Shaping a Minibinder Against a Spore Coat Protein U Domain

The surface covered by this 68-residue minibinder lay along two stretches of the target chain, one running into a loop rich in serine and asparagine, the other a strand rich in threonine. The target was a spore coat protein U domain-containing protein from Pseudoalteromonas. None of the binders was made or assayed, so every structure and binding effect here is a prediction.

Target sequence: MNTLLKSLLAATAITSMGAAAAVLDTSGTEAKFTFEGTIQPMCKTSSGNNNSVTGLKLDSSQQTQEIGTLDVWCNTGENATTEYTSANGGFLVANNAKGSKIAYTLNIGDTAGIDLQTGAYKHTKATAAGTGSAGETQATSLKITPQSNGLNDAGTYSDTITVTVSPN

Starting binder: DEVDITVEGDSPFAAFDESSELARRLMKERGRNSVVVNARWKGRRFRFSFWRDDDGRLRFREEIRIAA

At the start, the binder's fourth strand formed backbone hydrogen bonds with the target's Val163, Ile161 and Asp159 on one side and with Asn51 and Val53 on the other. The binder's first helix rested near target Lys44. Each new design applied a few swaps, always in the binder, to the best design so far.

The first design combined Ser20→Gln, Phe46→Pro and Glu63→Asp, a set predicted to enhance affinity. Binder Asp63, on the fourth strand, kept its predecessor's contact with target Thr160 and added a hydrogen bond to Thr162, perhaps because the shorter side chain placed its carboxylate better. In a binder loop, Pro46 gave up the phenylalanine's contact with target Ser46, while helix position 20 made no lasting contact in either form. No swap could be credited alone, and all three were carried forward.

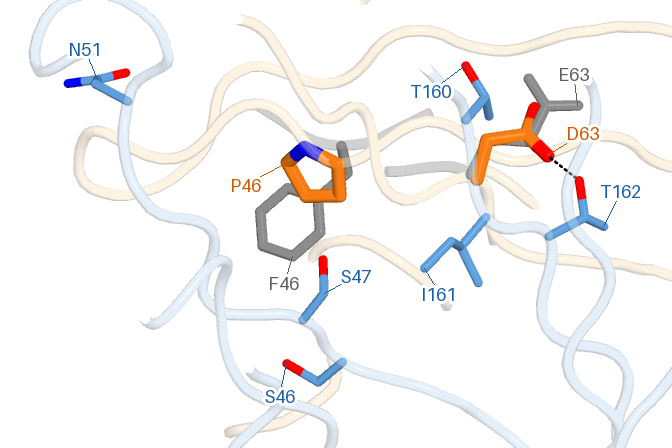
Glu63→Asp and Phe46→Pro near target Ser46, Thr160 and Thr162, with old side chains in gray, new ones in orange and target residues in blue. Dashes in these pictures mark polar contacts in a single prediction; some don't hold up in repeat predictions, and the text doesn't count them.

With Phe13→Leu and Phe16→Leu, the next design was predicted to fall far short of the best so far. On the binder's helix, Phe13 had spread across target Lys44 to Ser46, Asp71 to Trp73, and Thr137. Leucine reached only Lys44 and Trp73, while binder Leu16 still touched Lys44. The smaller side chains probably surrendered surface and offered nothing in exchange.

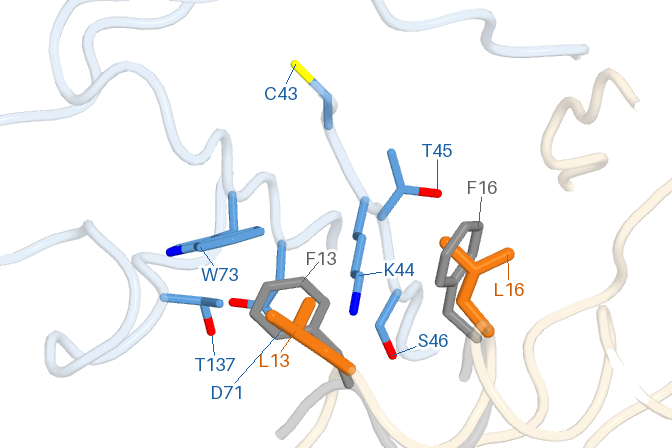
Phe13→Leu and Phe16→Leu near target Lys44, Thr45 and Trp73.

Introducing Arg61→Lys and Glu62→Ala produced a large loss in predicted binding. The variant could not be placed reliably on the target. On the fourth strand, binder Arg61 had lain against target Thr162, and Glu62 had hydrogen-bonded to Thr45 and Ser47. Lysine preserved a positive charge, but alanine had no side chain capable of such bonds, making it the likelier cause.

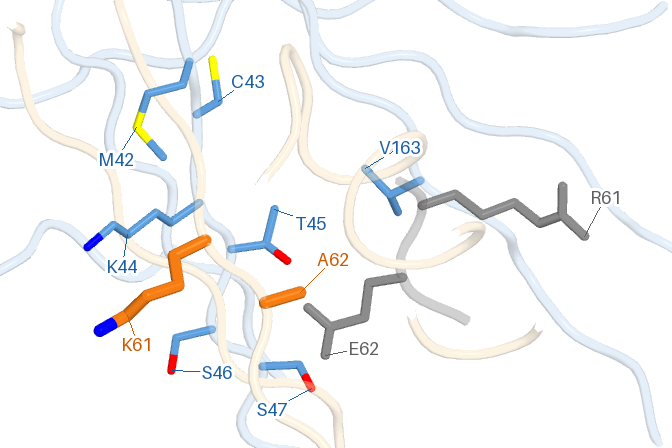
Glu62→Ala and Arg61→Lys, laid onto the earlier design's pose, near target Thr45, Ser47 and Val163.

According to the prediction, Phe60→Met with Arg61→Lys made the binder worse at holding the target. Binder Phe60, also on the fourth strand, had covered target Cys43, Lys44, Thr45 and Val165, whereas methionine retained only the last two. Binder Lys61 touched target Thr162 and Thr164. Because this design kept a defined position with Lys61 present, it strengthened the suspicion against the earlier Glu62→Ala.

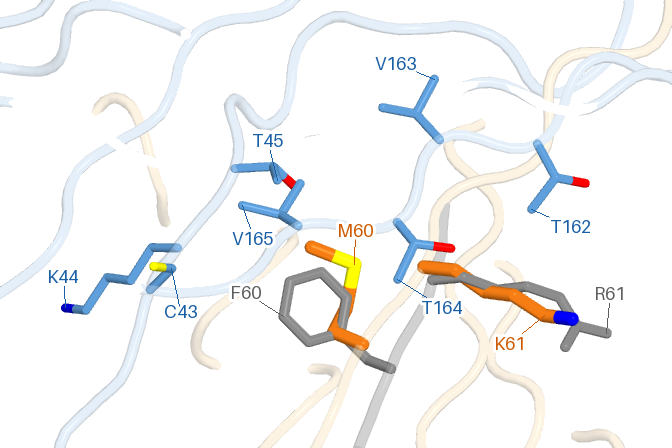
Phe60→Met and Arg61→Lys near target Cys43, Thr45, Thr162 and Val165.

The set Pro12→Ser, Phe60→Met and Arg61→Phe was predicted to be strongly affinity-reducing. Binder Met60 now only grazed the target, and Phe61 lay against target Thr162 and Thr164. On the helix, binder Ser12 traded proline's backbone bond to target Ser46 for bonds to Ser47. A ring at position 61 apparently could not replace one at 60, since neighboring side chains on a strand point in opposite directions.

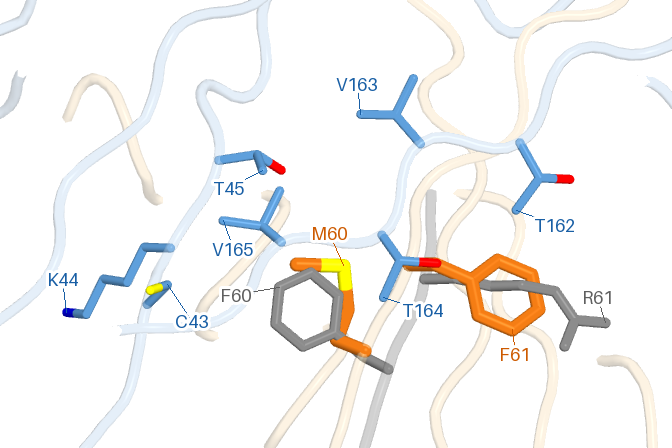
Phe60→Met and Arg61→Phe near target Thr45, Thr162, Thr164 and Val165.

A design carrying Pro12→Met, Phe60→Glu and Arg65→Lys underperformed the best so far in the prediction. Binder Met12 kept the backbone bond to target Ser46, and Lys65, on the fourth strand, gained a contact with target Ser52. Binder Glu60, however, merely brushed target Cys43, Thr164 and Val165. As with methionine, a flexible chain seemed a poor substitute for the broad ring.

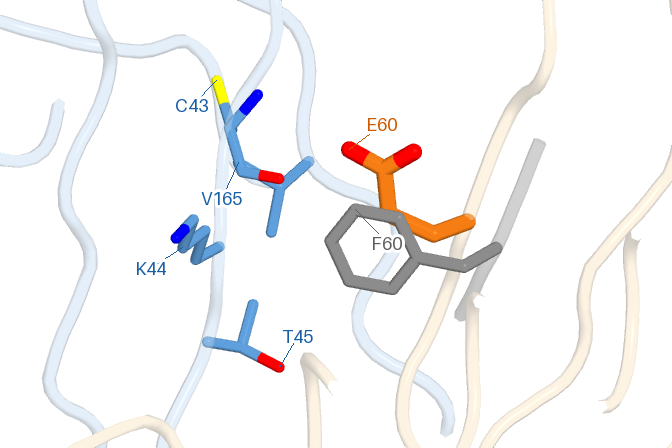
Phe60→Glu near target Cys43, Lys44, Thr45 and Val165.

Together, Phe13→Tyr, Asp17→Ala and Glu62→Ile brought a steep drop in computed binding. No dependable complex emerged. Tyrosine added a hydroxyl to a well-packed ring, alanine removed the binder helix's salt bridge to target Lys44, and isoleucine could not reproduce Glu62's hydrogen bonds to target Thr45 and Ser47. Any of the three could have contributed.

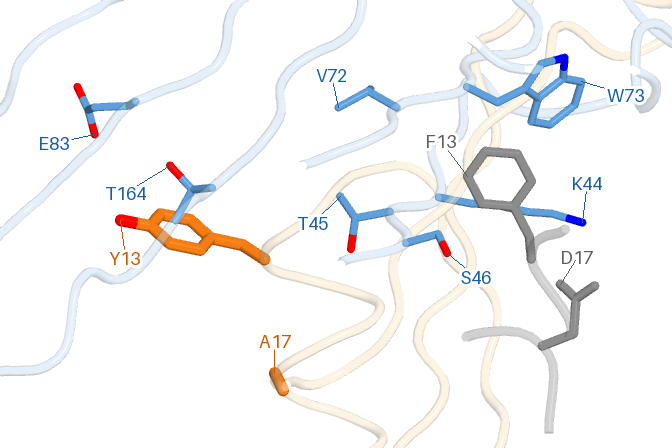
Phe13→Tyr and Asp17→Ala, laid onto the earlier design's pose, near target Lys44, Ser46 and Trp73.

The prediction for Phe13→Leu with Arg61→Asp was a weaker hold on the target. Binder Leu13 again covered less than the ring had, reaching only target Lys44, Trp73 and Thr137. Binder Asp61 touched target Thr162 and Thr164 despite its reversed charge. The reduced coverage at position 13 offered the more visible explanation, though neither swap was isolated.

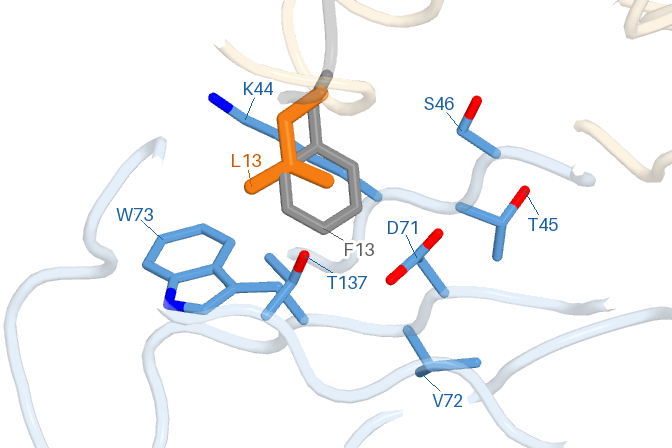
Phe13→Leu near target Lys44, Trp73 and Thr137.

The pair Pro12→Gly and Phe13→Glu was predicted to raise affinity. Binder Glu13 abandoned the ring's broad packing but formed a salt bridge with target Lys44, something leucine could not offer. Binder Gly12 lost the backbone bond to target Ser46. Nearby, binder Phe16 gained a contact with target Thr45, and Glu62 lost its bond to that threonine. Charge pairing, perhaps helped by glycine's flexibility, may have outweighed the lost surface. Both swaps were carried forward.

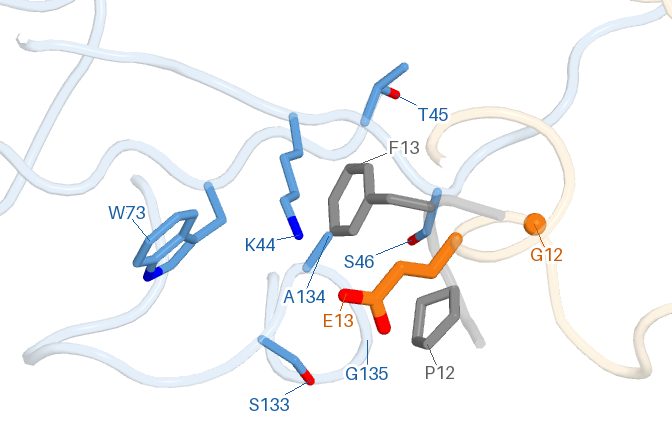
Phe13→Glu and Pro12→Gly near target Lys44, Thr45, Ser46 and Trp73.

With Arg45→Ile, Arg61→Asp and Ala68→Ile, predicted binding trailed far behind the new best design. The binding position became uncertain. The backbone of binder loop residue Arg45 had bonded to target Asn50 and Asn51, while the terminal Ala68 had nestled against target Leu56 and Leu58. Branched isoleucines may have distorted or crowded these sites, since Asp61 had previously allowed a defined complex.

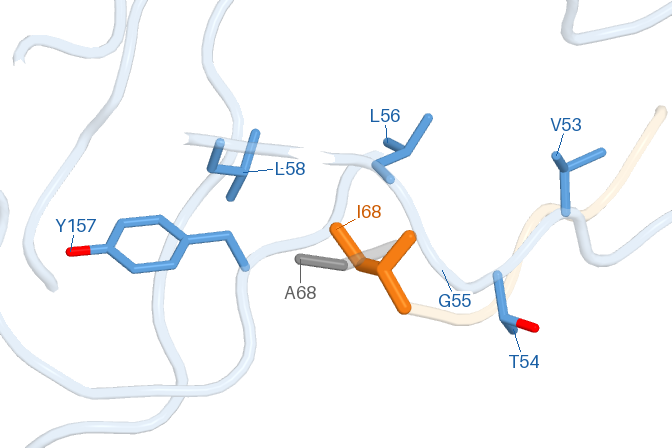
Ala68→Ile, laid onto the earlier design's pose, near target Leu56, Leu58 and Tyr157.

Introducing Asp55→Gln and Ile64→Ser sharply reduced modelled binding. Again, no trustworthy arrangement was found. Binder Asp55, in a loop, had scarcely reached target Gln40, but Ile64 had rested against target Asn49 and paired its backbone with Ile161. Serine is small, polar and less suited to strands, so it plausibly weakened both the packing and the pairing.

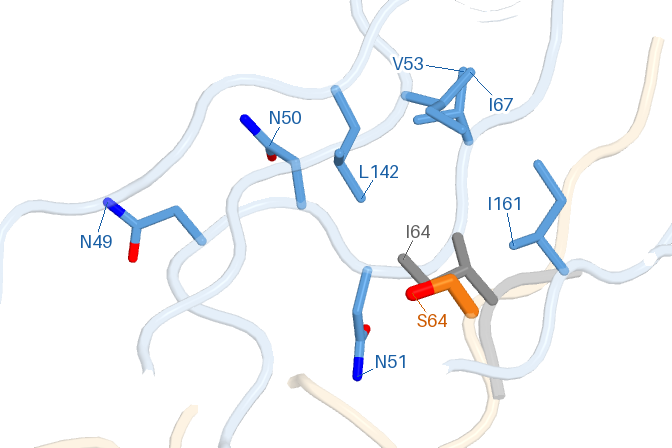
Ile64→Ser near target Asn49, Ile67, Leu142 and Ile161.

By prediction, Arg44→Phe and Arg65→Phe left the binder less able to hold the target. Binder loop residue Arg44 had hydrogen-bonded to the backbone of target Ser47 and Gly48, whereas the ring simply leaned on Asn49. Binder Glu62 also lost its bonds to that asparagine. Binder Phe65 kept its backbone pairing and added contacts with target Ser52 and Ser158, which apparently did not repay the lost polar bonds.

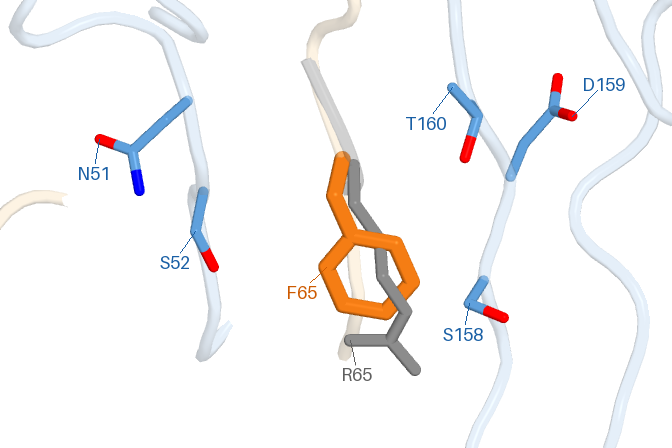
Arg65→Phe near target Asn51, Ser52 and Ser158.

The swaps Gly12→Leu and Ala67→Ile were predicted to lower affinity greatly. Binder Leu12 gained a contact with target Gly48. Near the tip of the fourth strand, however, binder Ala67 had formed backbone bonds with target Val53, Gly55 and Leu56, and isoleucine kept only the first. Its bulk may have prevented the two backbones from approaching closely.

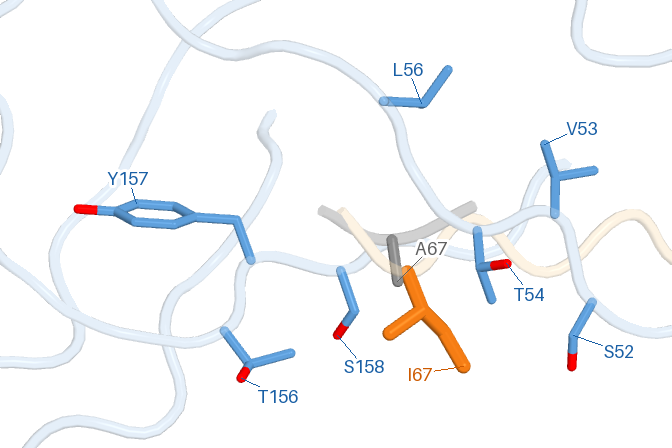
Ala67→Ile near target Val53, Leu56 and Ser158.

A design with Arg45→Asn and Ile66→Glu stood far below the best so far in predicted binding. It had no reliable placement. Binder Ile66, on the fourth strand, had sat among target Leu56, Ile67, Leu92 and Ile144, where burying a carboxylate would probably be costly. Asparagine might also have disturbed the binder loop's backbone bonds to target Asn50 and Asn51.

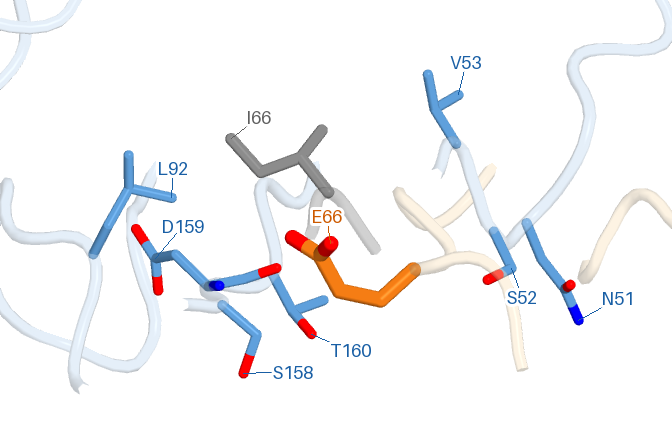
Ile66→Glu, laid onto the earlier design's pose, near target Val53, Leu92 and Asp159.

Introducing Ala14→Ser and Arg57→Tyr produced a gain in predicted binding. At the start of the fourth strand, binder Arg57 had touched only target Pro41, while tyrosine reached Gln40 as well. Aromatic rings often stack well on proline, which may explain the gain. Helix position 14 made no persistent target contact before or after, although an indirect effect remained possible. Both swaps were carried forward.

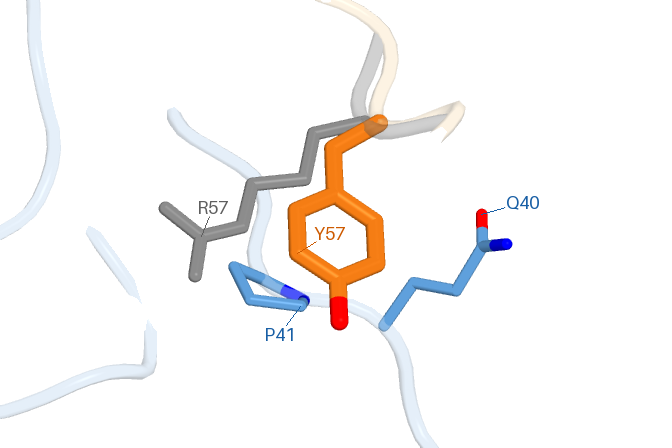
Arg57→Tyr beside target Gln40 and Pro41.

According to the prediction, Arg65→Phe with Ile66→Lys made the binder much worse at holding the target. The complex could not be modelled with confidence. Binder Phe65 had earlier been compatible with backbone pairing to target Asn51 and Val53, so suspicion fell on Lys66. The nonpolar pocket around target Leu92 and Ile144 seemed to accept neither sign of charge.

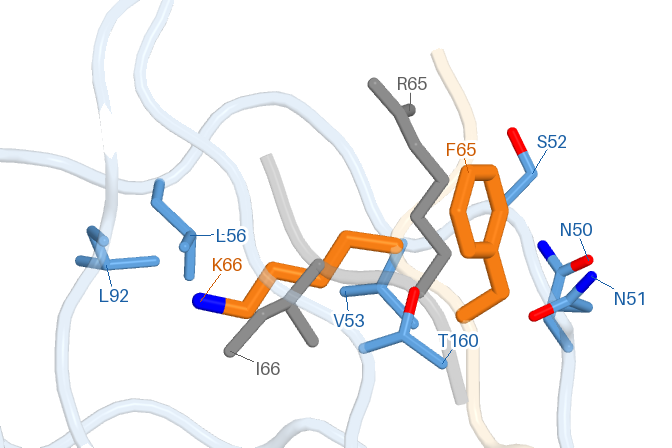
Ile66→Lys and Arg65→Phe, laid onto the earlier design's pose, near target Asn51, Val53, Leu56 and Leu92.

The set Tyr57→Asn, Glu62→Met and Asp63→Glu was affinity-reducing in the prediction. Binder Glu62, which by now hydrogen-bonded to target Asn49, gave way to a methionine lying against Thr45, Asn50, Leu70 and Val163. Binder Asn57 lost the contact with target Gln40, and Glu63 lost the bond to target Thr162. The added packing apparently failed to offset these losses.

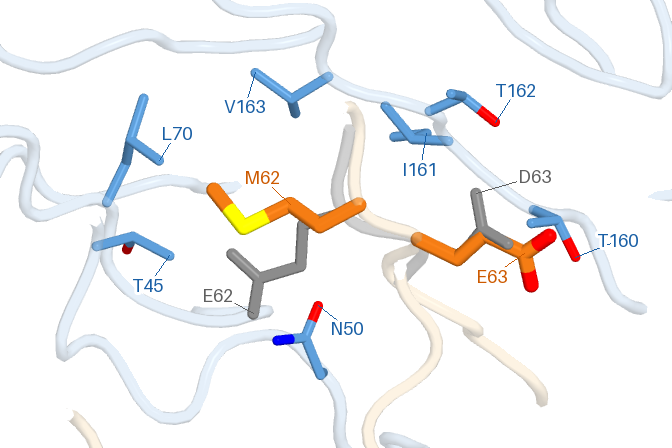
Glu62→Met and Asp63→Glu near target Thr45, Leu70, Thr162 and Val163.

With Tyr57→Phe and Glu62→Gln, the design was computed to underperform the best so far by a wide margin. Binder Phe57 kept target Pro41 but lost Gln40. Binder Gln62 kept its backbone bond to target Val163 but lost the bonds to Asn49, and the salt bridge from binder Glu13 to target Lys44 also vanished. The tyrosine's hydroxyl, the glutamate's charge or both may have mattered.

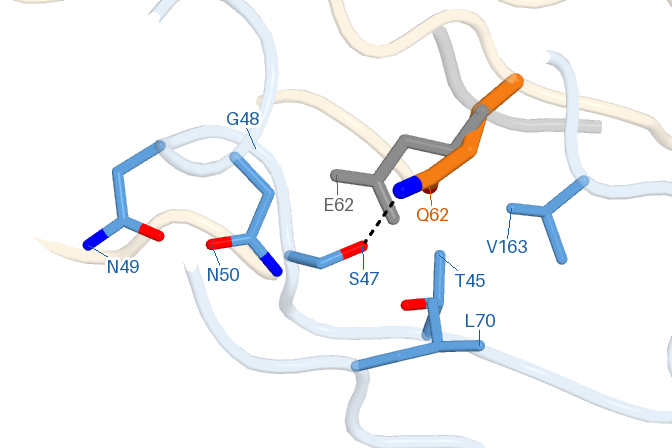
Glu62→Gln near target Thr45, Asn49 and Val163.

Introducing Trp41→Phe and Arg52→Glu produced a loss in predicted binding. Trp41, on the binder's second strand, had rested on target Gly48, which the smaller ring no longer steadily reached. Arg52, on the binder's third strand, had only skimmed target Gln40, and glutamate made no lasting contact. Losing the tryptophan's reach was a plausible cause, though the charge reversal could also have contributed.

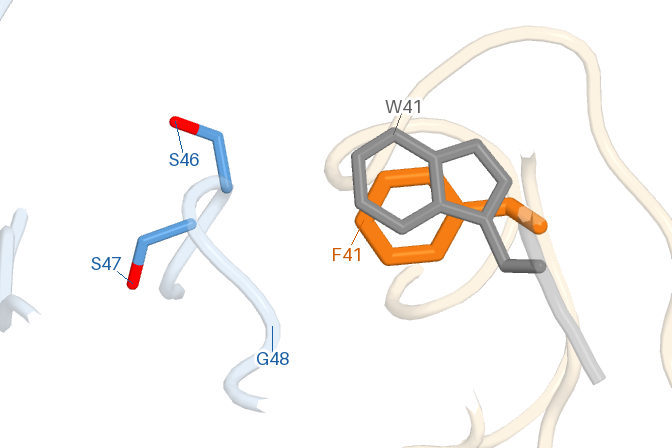
Trp41→Phe near target Ser46, Ser47 and Gly48.

The best design overall was therefore the one that introduced Ala14→Ser and Arg57→Tyr, retaining Pro12→Gly, Phe13→Glu, Ser20→Gln, Phe46→Pro and Glu63→Asp. Its interface was modelled with confidence, and its predicted binding was far better than that of the starting design.

Final binder: DEVDITVEGDSGESAFDESQELARRLMKERGRNSVVVNARWKGRRPRFSFWRDDDGYLRFREDIRIAA

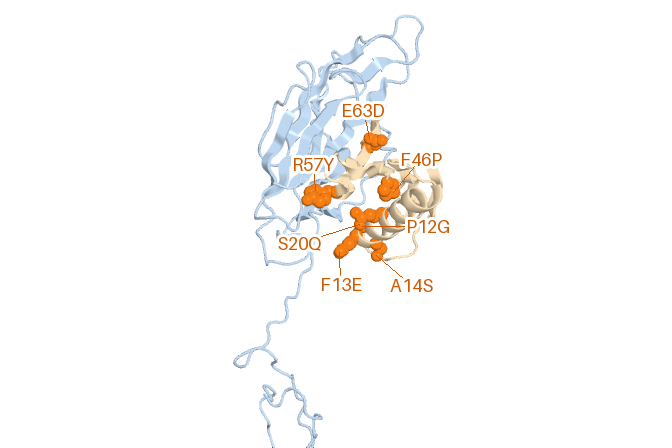
The whole final complex, with the target in pale blue, the binder in pale orange and side chains that differ from the start as orange spheres.

For this target, the predictions favored a binder strand that paired its backbone with target Tyr157 to Val165 on one side and Val53 to Leu56 on the other. Along that strand, they favored binder Phe60 against target Cys43 to Thr45, nonpolar Ile64 and Ile66 toward target Ile67 and its neighbors, and small alanines at binder positions 67 and 68. The preferred polar residues were binder Glu62 near target Asn49 and Asp63 beside target Thr162, with binder Tyr57 covering target Gln40 and Pro41.

Away from the strand, the predictions favored acidic binder residues at 13 and 17 facing target Lys44, alongside Gly12 and Phe16, and binder Trp41, Arg44 and Arg45 against the target's loop around Gly48. Because swaps came in groups, each individual preference remained an inference. The changes most consistently disfavored were removing the ring at binder position 60, replacing the glutamate at 62 and putting a charge at 66, with more limited evidence against a small polar residue at 64 or added bulk at the strand's tip.